The target was YML079W, an uncharacterized protein from Saccharomyces cerevisiae.

Target sequence: MSANVQEAANAAIEPASFVKVPMPEPPSSLQQLINDWQLIKHREGGYFKETDRSPYTMEVEKPVNGGSGNTEMVTRNQSTLIYYLLTPDSPIGKFHKNINRIIHILQRGKGQYVLVYPDGQVKSFKVGFDYKNGEVSQWVVPGGVFKASFLLPNEEFDNGFLISEVVVPGFDFEDHTFLKGEDELKHLVGPEKAAELAFLA

The site spanned target strand residues I40 to H42, F48 to R53 and N77, bordered by loop residues such as Q38, R43 and P55 and by helical I34 and F173. It offered both hydrophobic and charged side chains to a 93-residue helical minibinder, which approached with its third and fourth helices and adjoining loops.

Starting binder sequence: MSEKEKEEIKKYYKELAKISKENKNALKKFGKAIRTKSTTMYQIYDVLMSIPDDKDVEEIVKELQDRLKNLPKEELKELLKEMLKILKKLAKE

This is the structural model for those sequences.
Amino acid sequence: MSANVQEAANAAIEPASFVKVPMPEPPSSLQQLINDWQLIKHREGGYFKETDRSPYTMEVEKPVNGGSGNTEMVTRNQSTLIYYLLTPDSPIGKFHKNINRIIHILQRGKGQYVLVYPDGQVKSFKVGFDYKNGEVSQWVVPGGVFKASFLLPNEEFDNGFLISEVVVPGFDFEDHTFLKGEDELKHLVGPEKAAELAFLA
Amino acid sequence: MSEKEKEEIKKYYKELAKISKENKNALKKFGKAIRTKSTTMYQIYDVLMSIPDDKDVEEIVKELQDRLKNLPKEELKELLKEMLKILKKLAKE
Repeated sequence: MSANVQEAANAAIEPASFVKVPMPEPPSSLQQLINDWQLIKHREGGYFKETDRSPYTMEVEKPVNGGSGNTEMVTRNQSTLIYYLLTPDSPIGKFHKNINRIIHILQRGKGQYVLVYPDGQVKSFKVGFDYKNGEVSQWVVPGGVFKASFLLPNEEFDNGFLISEVVVPGFDFEDHTFLKGEDELKHLVGPEKAAELAFLA
Repeated sequence: MSEKEKEEIKKYYKELAKISKENKNALKKFGKAIRTKSTTMYQIYDVLMSIPDDKDVEEIVKELQDRLKNLPKEELKELLKEMLKILKKLAKE
């Protein structure tokens, strides 16, 4: 898989019933994992745990608040690493973007990603280990690209979807932005595509 | 978990929420001070920073209770105490 995620991929977006109407509880095996790894709920959906934050730091240039064109130098950890998990009770990672690119690595299960580019282009690809049927197991989302994800049914991991995410420079709250609802989505992709993707906003 | 432990943790959440609304400078300095400490402490800080600015103290406490409920209570209590100690020191500077 190249550094640019799935330019040719265009998987159909057909969420399962538990994505549309989340279940009240995860399967017992996934609840056990959540407890054992002390995963916590993420505001965007799903569960996560930061497992590493590099003690080495770097200086990066960041736009000053207000969009004046000026920048400031800020300190970031060189890298951060998380586990991120979707489950039938929390099956959606809502649209958000990061200033920096994010490396994603599949651990177990199956899911689907939807990317919305600044020019309004939409790409979607399935995540899994079945490379012969177009599933990817590593992908990079460029900085400034909105991403969302949703869980795909799978027996191999009791309908779970577990990944690792590496951010370089490391994650900082200041670098993260949520999509601001369906109106922003309409402006990016037009009303028909926005209606199709609304469950991810 | 005992009712006493629940009340102690809730008290610490209230103190965190209050400082986060009243002293943004101390909160910013806190992020720098804990950069190389426990990843769990940074995770709690990150949850706190992810809560919208228009939330009041009670809403922030509720968010912390919900999002951190899977953490072991004894460890959580000790981490919150340490976080508050650092934050209160920074708030005096």

Every binding outcome here was a prediction drawn from a modelled interface, and the structures too were computed rather than measured. Each design added binder substitutions to the incumbent, the best design so far, and was compared with it.

## Design 1: L68W

Binder L68, in helix 4, rested against target I40. With tryptophan there, predicted affinity was far lower, and the starting binder remained the incumbent. The complex could not be modelled reliably, so the new contacts were unknown. The bulky indole may not have fitted the space that held leucine.

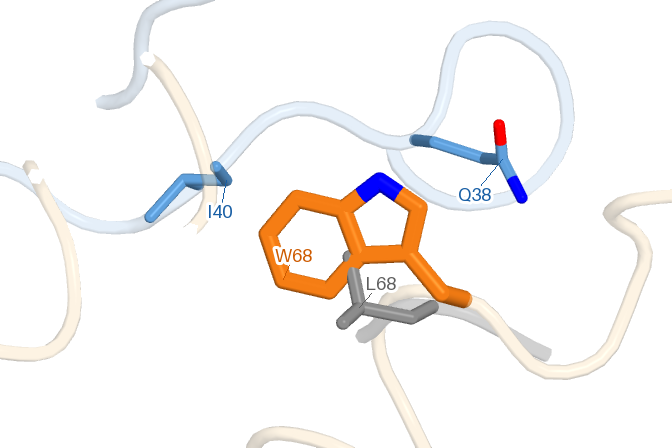
L68W near target Q38 and I40, with the old binder laid onto the new pose, the old side chain gray, the new one orange and target residues blue. Only one of the repeated predictions is pictured each time, with dashes for its possible hydrogen bonds; only those that persist from model to model count as bonds in the text.

## Design 2: D66Q

Binder D66, in helix 4, formed a salt bridge with target K41. Glutamine was expected to reduce affinity sharply and was dropped. No dependable binding arrangement emerged. Removing the negative charge facing the lysine was a plausible cause.

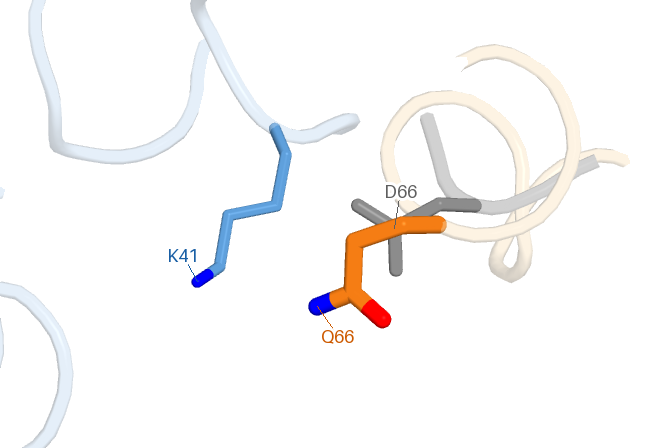
D66Q beside target K41.

## Design 3: P52Y

Binder P52 lay in a loop without lasting target contact. Predicted affinity hardly moved, and proline stayed. Tyrosine did not engage the target either. Elsewhere, binder R35 gained a hydrogen bond to the target T75 backbone while other contacts, including the salt bridge from binder D66, disappeared, possibly balancing out.

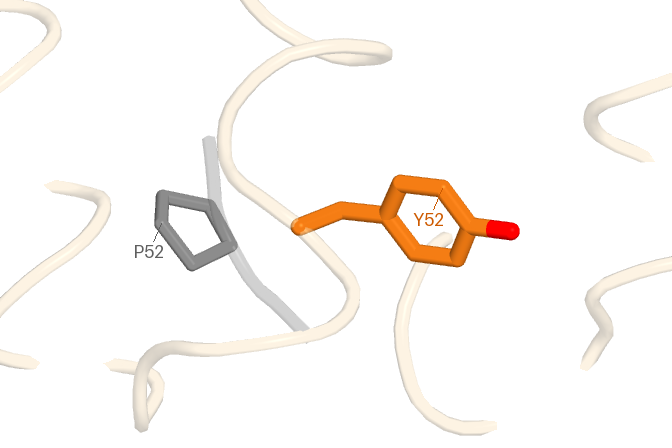
P52Y with the old binder laid onto the new pose and no target residue near enough to draw.

## Design 4: Y13M + T39S

Binder Y13, in helix 1, had no persistent target contact, while T39, in helix 3, touched target D52. The pair outperformed in silico and became the incumbent.

M13 stayed off the interface, but S39 hydrogen-bonded to target E50 and the R53 backbone, and binder R35 reached target T75. The smaller serine may have placed its hydroxyl more freely, although neither substitution was tested alone.

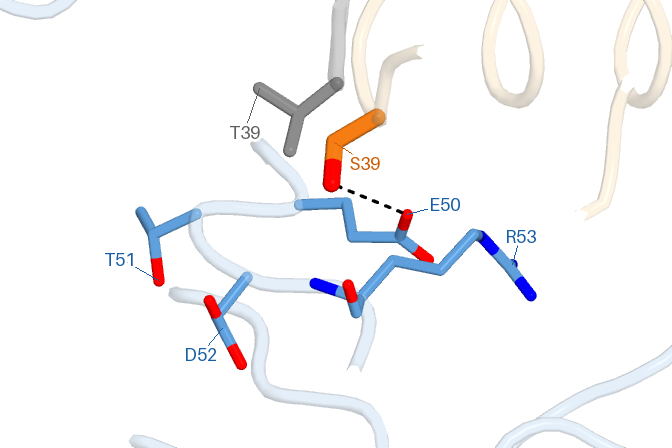
T39S among target E50, T51, D52 and R53.

## Design 5: D46F + R67M

Binder D46, in helix 3, only grazed target F48, F171 and F173. Binder R67, in helix 4, lay against target K41 and R43 and hydrogen-bonded to the K41 backbone. Predicted affinity increased greatly, and both substitutions were carried forward.

F46 nestled against all three target phenylalanines and H42. M67 kept arginine's neighbours and made a backbone-to-backbone hydrogen bond with target K41. A phenyl ring probably suited the aromatic patch better than a carboxylate, which is costly to bury, while methionine removed a positive charge between two basic residues. Their shares of the gain could not be separated.

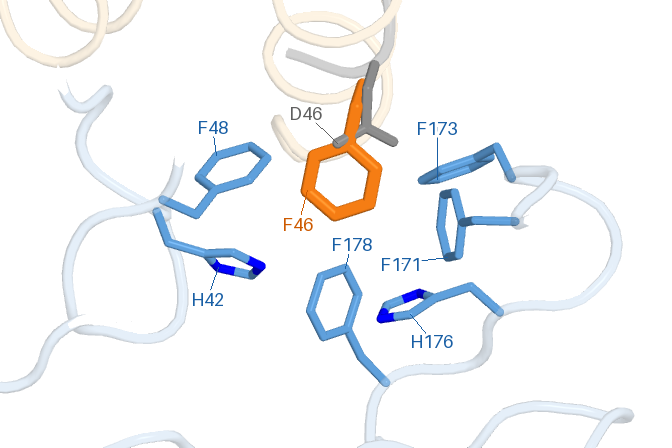
D46F with target H42, F48, F171, F173, H176 and F178.

## Design 6: F30L + M67R

Binder F30, in helix 2, was outside the interface, and M67 contacted target K41 and R43. Predicted affinity was about the same, so the incumbent stood. L30 made no stable contact, and R67 kept both neighbours but lost the backbone hydrogen bond. Tolerance of arginine hinted that position 46 had mattered more in design 5, though F30L clouded the comparison.

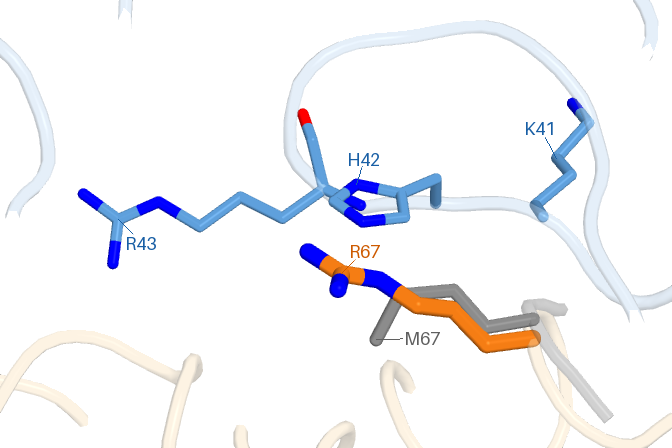
M67R beside target K41, H42 and R43.

## Design 7: F46Q + M49R

Binder F46 occupied the aromatic patch, and M49, a helical turn away, touched target F173. The design performed on a par with the incumbent in silico and was not kept.

Q46 still met target F48 and F171, while R49 retained target F173 and added a salt bridge to E174. That charge pair may have offset the reduced aromatic packing. At least in this combination, phenylalanine was replaceable.

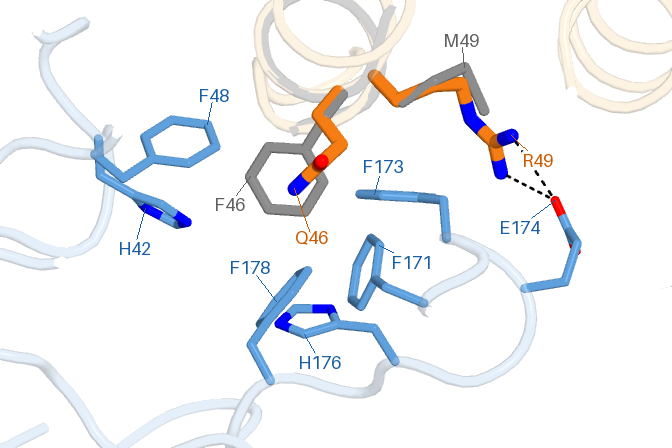
F46Q + M49R with target H42, F48, F171, F173, E174, H176 and F178.

## Design 8: R35Q + E63Y

Binder loop residue R35 lay along target T75, R76 and N77 and formed a salt bridge with D172. Binder E63, in helix 4, paired with target R43. Predicted affinity decreased, and the incumbent was retained.

Q35 preserved hydrogen bonds to target T75 and N77 but not the salt bridge, and Y63 merely brushed target R43. Losing the charge pairs was a likely cause, though either substitution could have dominated.

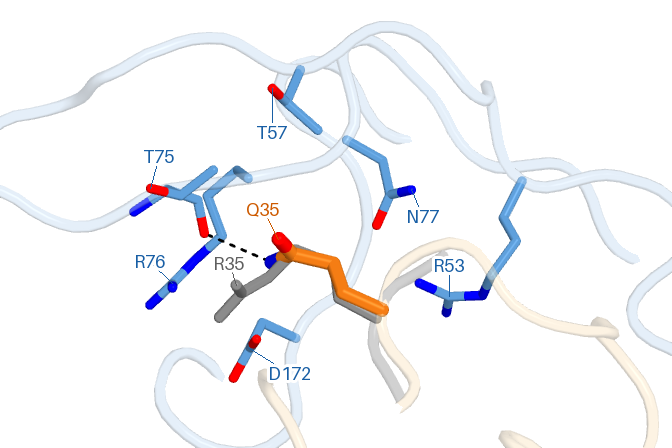
R35Q among target R53, T57, T75, R76, N77 and D172.

## Design 9: Q43Y

Binder Q43, in helix 3, fitted against target I40, F48, K49 and E50, hydrogen-bonding to the F48 and E50 backbone. Tyrosine underperformed badly in silico and was discarded.

Y43 contacted target F48, E50 and F171 and hydrogen-bonded to E50, but the bonds to the strand backbone vanished. Binder R35 also lost several contacts, suggesting that the large ring shifted the binder across the site.

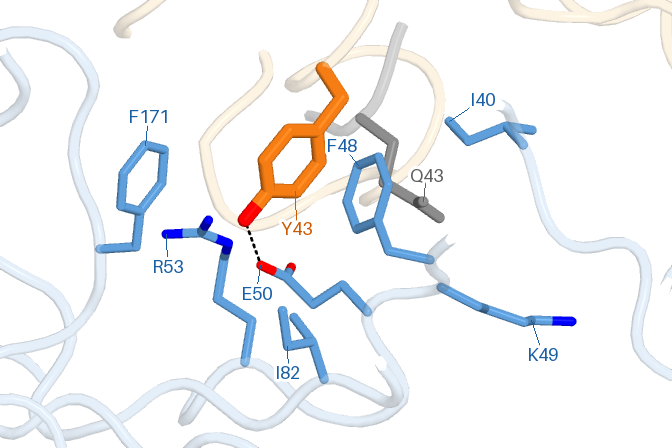
Q43Y with target I40, F48, K49, E50, R53, I82 and F171.

## Design 10: M67F

Binder M67 lay across target K41 and R43. With phenylalanine, predicted affinity was slightly higher, and this design became the incumbent. F67 preserved those contacts and the backbone hydrogen bond to K41, and also reached target H42. The ring probably covered this stretch more fully, while losses elsewhere, including binder L68 against target I40, may have limited the benefit.

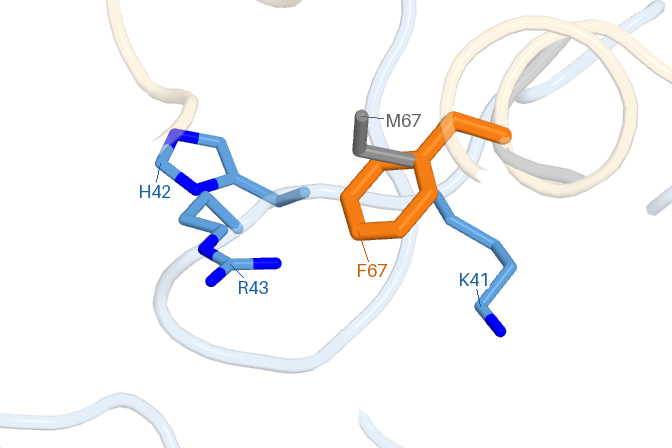
M67F against target K41, H42 and R43.

## Design 11: Q43S

Binder Q43 still touched target I40 and F48 to E50, with hydrogen bonds to the backbone. Serine left predicted affinity essentially unchanged and was not adopted.

S43 touched only target F48, while binder S39 gained a hydrogen bond to the target D52 backbone and binder F46 reached target H176. Glutamine's hydrogen bonds thus seemed dispensable, making bulk the likelier problem with tyrosine.

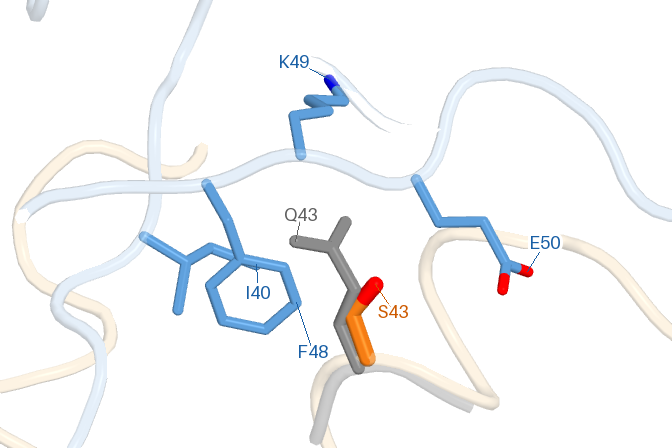
Q43S near target I40, F48, K49 and E50.

## Design 12: F30L + F67M

Binder F30 had no regular target partner, whereas F67 covered target K41, H42 and R43. The pair was expected to leave affinity much as it was, and the incumbent stayed. L30 remained off the interface, and M67 lost target H42. Small gains, such as binder L68 returning to target I40, may have compensated, consistent with the narrow margin in design 10.

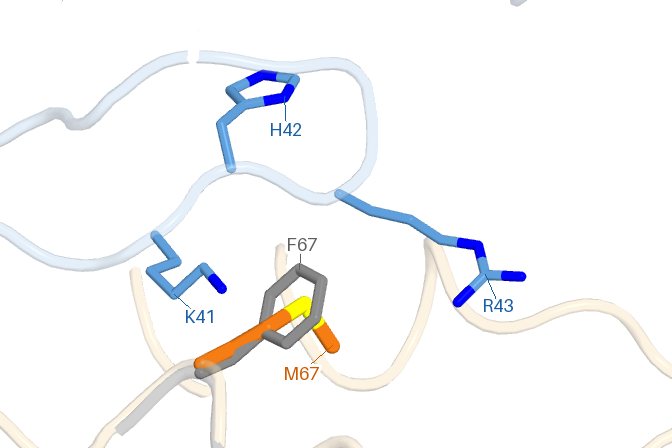
F67M alongside target K41, H42 and R43.

## Design 13: E63M + N70V

Binder E63 formed a salt bridge with target R43, and binder loop residue N70 hydrogen-bonded to the target L39 backbone. Predicted affinity held level, and neither substitution was kept.

M63 let go of the target, but V70 settled against target I34, N35, Q38 and I40, and binder T40 hydrogen-bonded to target K49. These additions may have repaid the lost polar interactions.

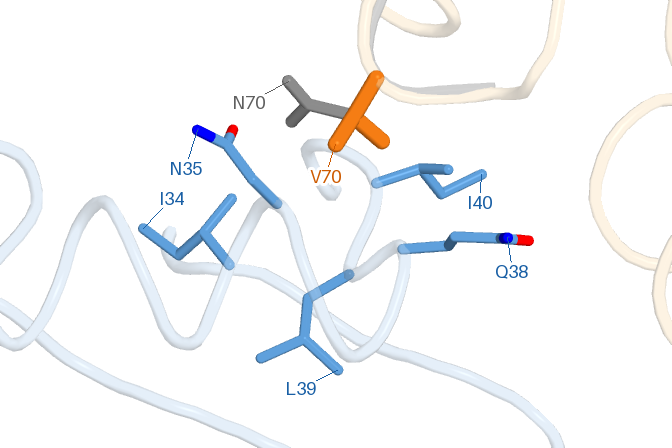
N70V among target I34, N35, Q38, L39 and I40.

## Design 14: D66E + F67Y

Binder D66 paired with target K41, and binder F67 spanned target K41 to R43. In silico, the design roughly matched the incumbent without replacing it.

E66 kept the salt bridge, while Y67 lost target H42 and the backbone hydrogen bond to K41. Set beside D66Q, this suggested that negative charge mattered more than side-chain length at position 66.

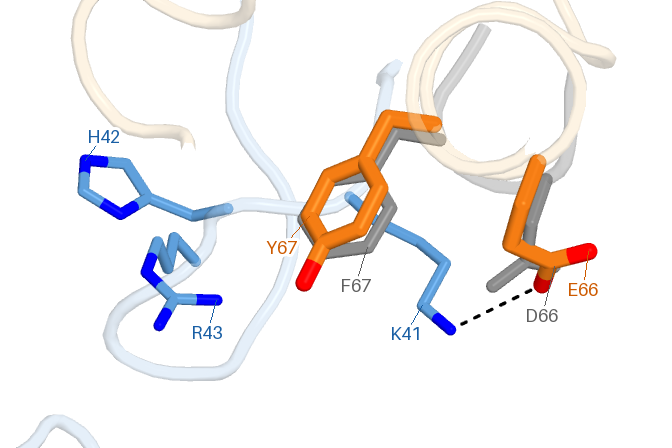
D66E + F67Y facing target K41, H42 and R43.

## Design 15: L79I

Binder L79, in helix 5, made no sustained contact with the target. Predicted affinity was similar with isoleucine, so leucine remained. I79 was likewise outside the interface, although binder L68 regained target I40. This conservative exchange probably disturbed little.

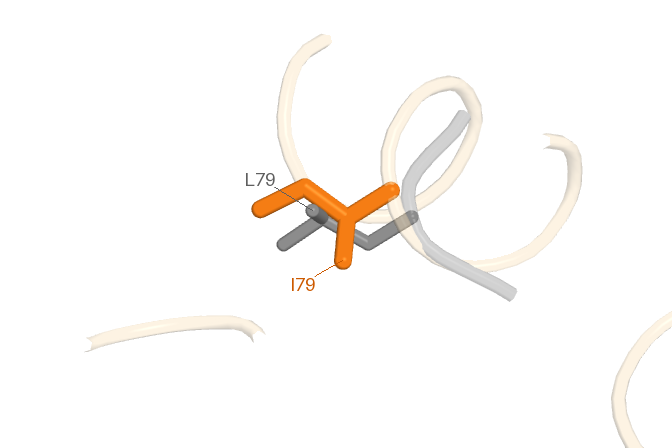
L79I, with no target residue close enough to show.

## Design 16: R35K

Binder R35 ran along target T75, R76 and N77 and hydrogen-bonded to the T75 backbone. Predicted affinity decreased steeply with lysine, and arginine was retained.

The binder could not be placed with confidence, leaving no new contacts to interpret. Positive charge alone appeared insufficient. Arginine's reach and flat, hydrogen-bonding guanidinium group may have been what suited this strand.

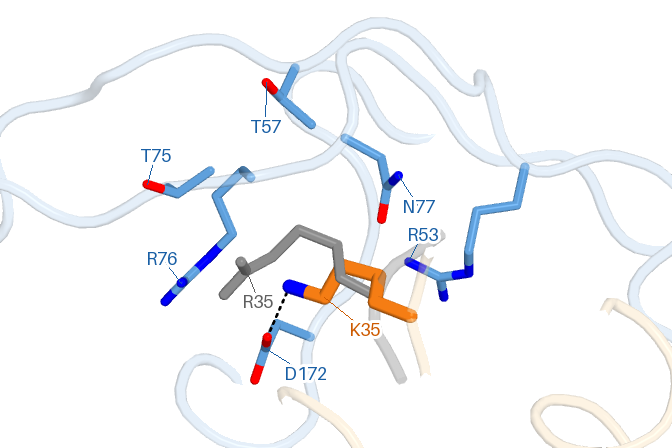
R35K with target R53, T57, T75, R76, N77 and D172.

## Design 17: S39T + P52I

Binder S39 hydrogen-bonded to target E50, and binder P52 only skimmed target R43. No real change in affinity was predicted, and the incumbent continued.

T39 bonded to the target E50 backbone and touched E50, D52 and R53, while I52 found no partner. Either small hydroxyl residue seemed workable, a further reason not to credit serine alone for design 4.

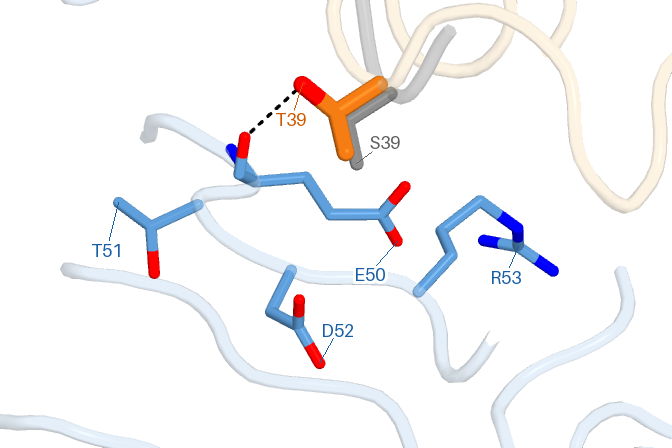
S39T beside target E50, T51, D52 and R53.

## Design 18: V47N

Binder V47, in helix 3, made only glancing contact with target I40 and K41. Asparagine was expected to reduce affinity greatly and was rejected.

N47 hydrogen-bonded to the target K41 and R43 backbone, but binder R35 lost its hold on target T75 and R76. The new bonds may have pulled the binder out of position, or failed to repay the cost of stripping water from an amide.

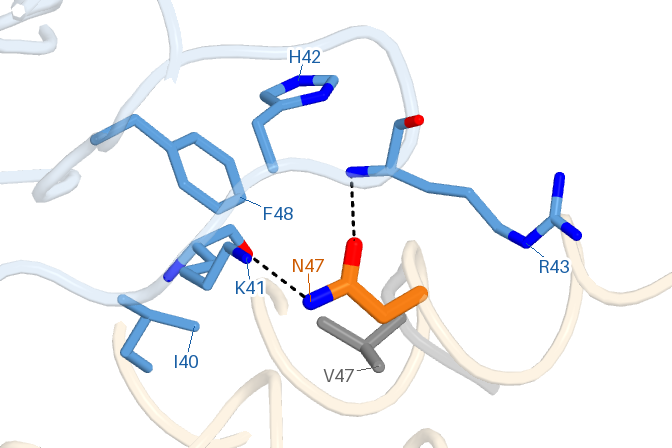
V47N near target I40, K41, H42, R43 and F48.

## Design 19: L27A + F67M

Binder L27, in helix 2, lay outside the interface, and F67 contacted target K41, H42 and R43. Predicted affinity was lower, so the incumbent held.

A27 had no target partner, M67 lost target H42, and binder S50 slipped off target R43. Exchanging phenylalanine and methionine had mattered little before, so the contacts did not fully explain the decline. Alanine may have loosened the binder's own packing.

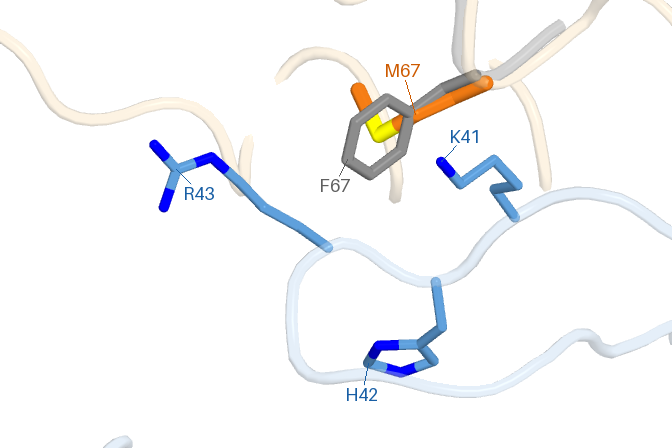
F67M next to target K41, H42 and R43.

## The best design

Design 10 was the best overall, carrying Y13M + T39S + D46F + R67F. Its interface was modelled with confidence, and its predicted affinity was far higher than that of the starting binder.

Final binder sequence: MSEKEKEEIKKYMKELAKISKENKNALKKFGKAIRTKSSTMYQIYFVLMSIPDDKDVEEIVKELQDFLKNLPKEELKELLKEMLKILKKLAKE

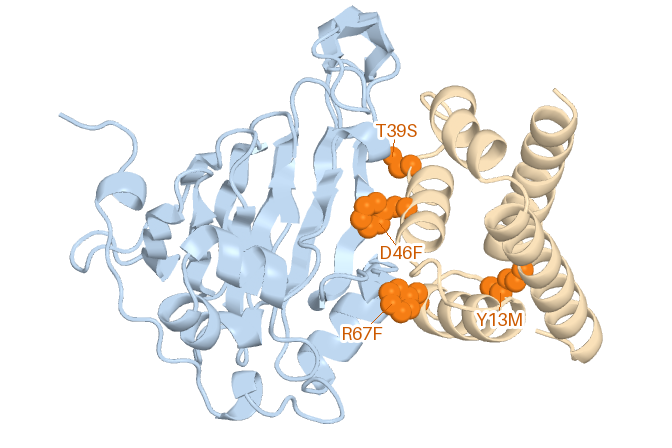
The whole final complex, with the target pale blue, the binder pale orange and side chains that differ from the start as orange spheres.

## What the predictions favored

Binder helix 3 carried the centre of the interface. The predictions favored phenylalanine at binder position 46 against target H42, F171 and F173, although glutamine served when paired with arginine at 49. Binder position 39 accepted serine or threonine beside target E50, and position 43 accepted glutamine or serine beside target F48.

On one flank, the preference was for arginine at binder position 35, along target T75 to N77. On the other, it was for an acidic residue at binder position 66 facing target K41 and, narrowly, phenylalanine at 67 across target K41 to R43.

The binder substitutions to avoid were bulky rings in Q43Y and L68W, loss of charge in D66Q, lysine in R35K and a polar amide in V47N, with more tentative warnings against R35Q + E63Y and L27A + F67M. Overall, the predictions favored covering the target's aromatic patch while preserving both flanks, and new hydrogen bonds did not help when binder R35 lost its contacts along the way.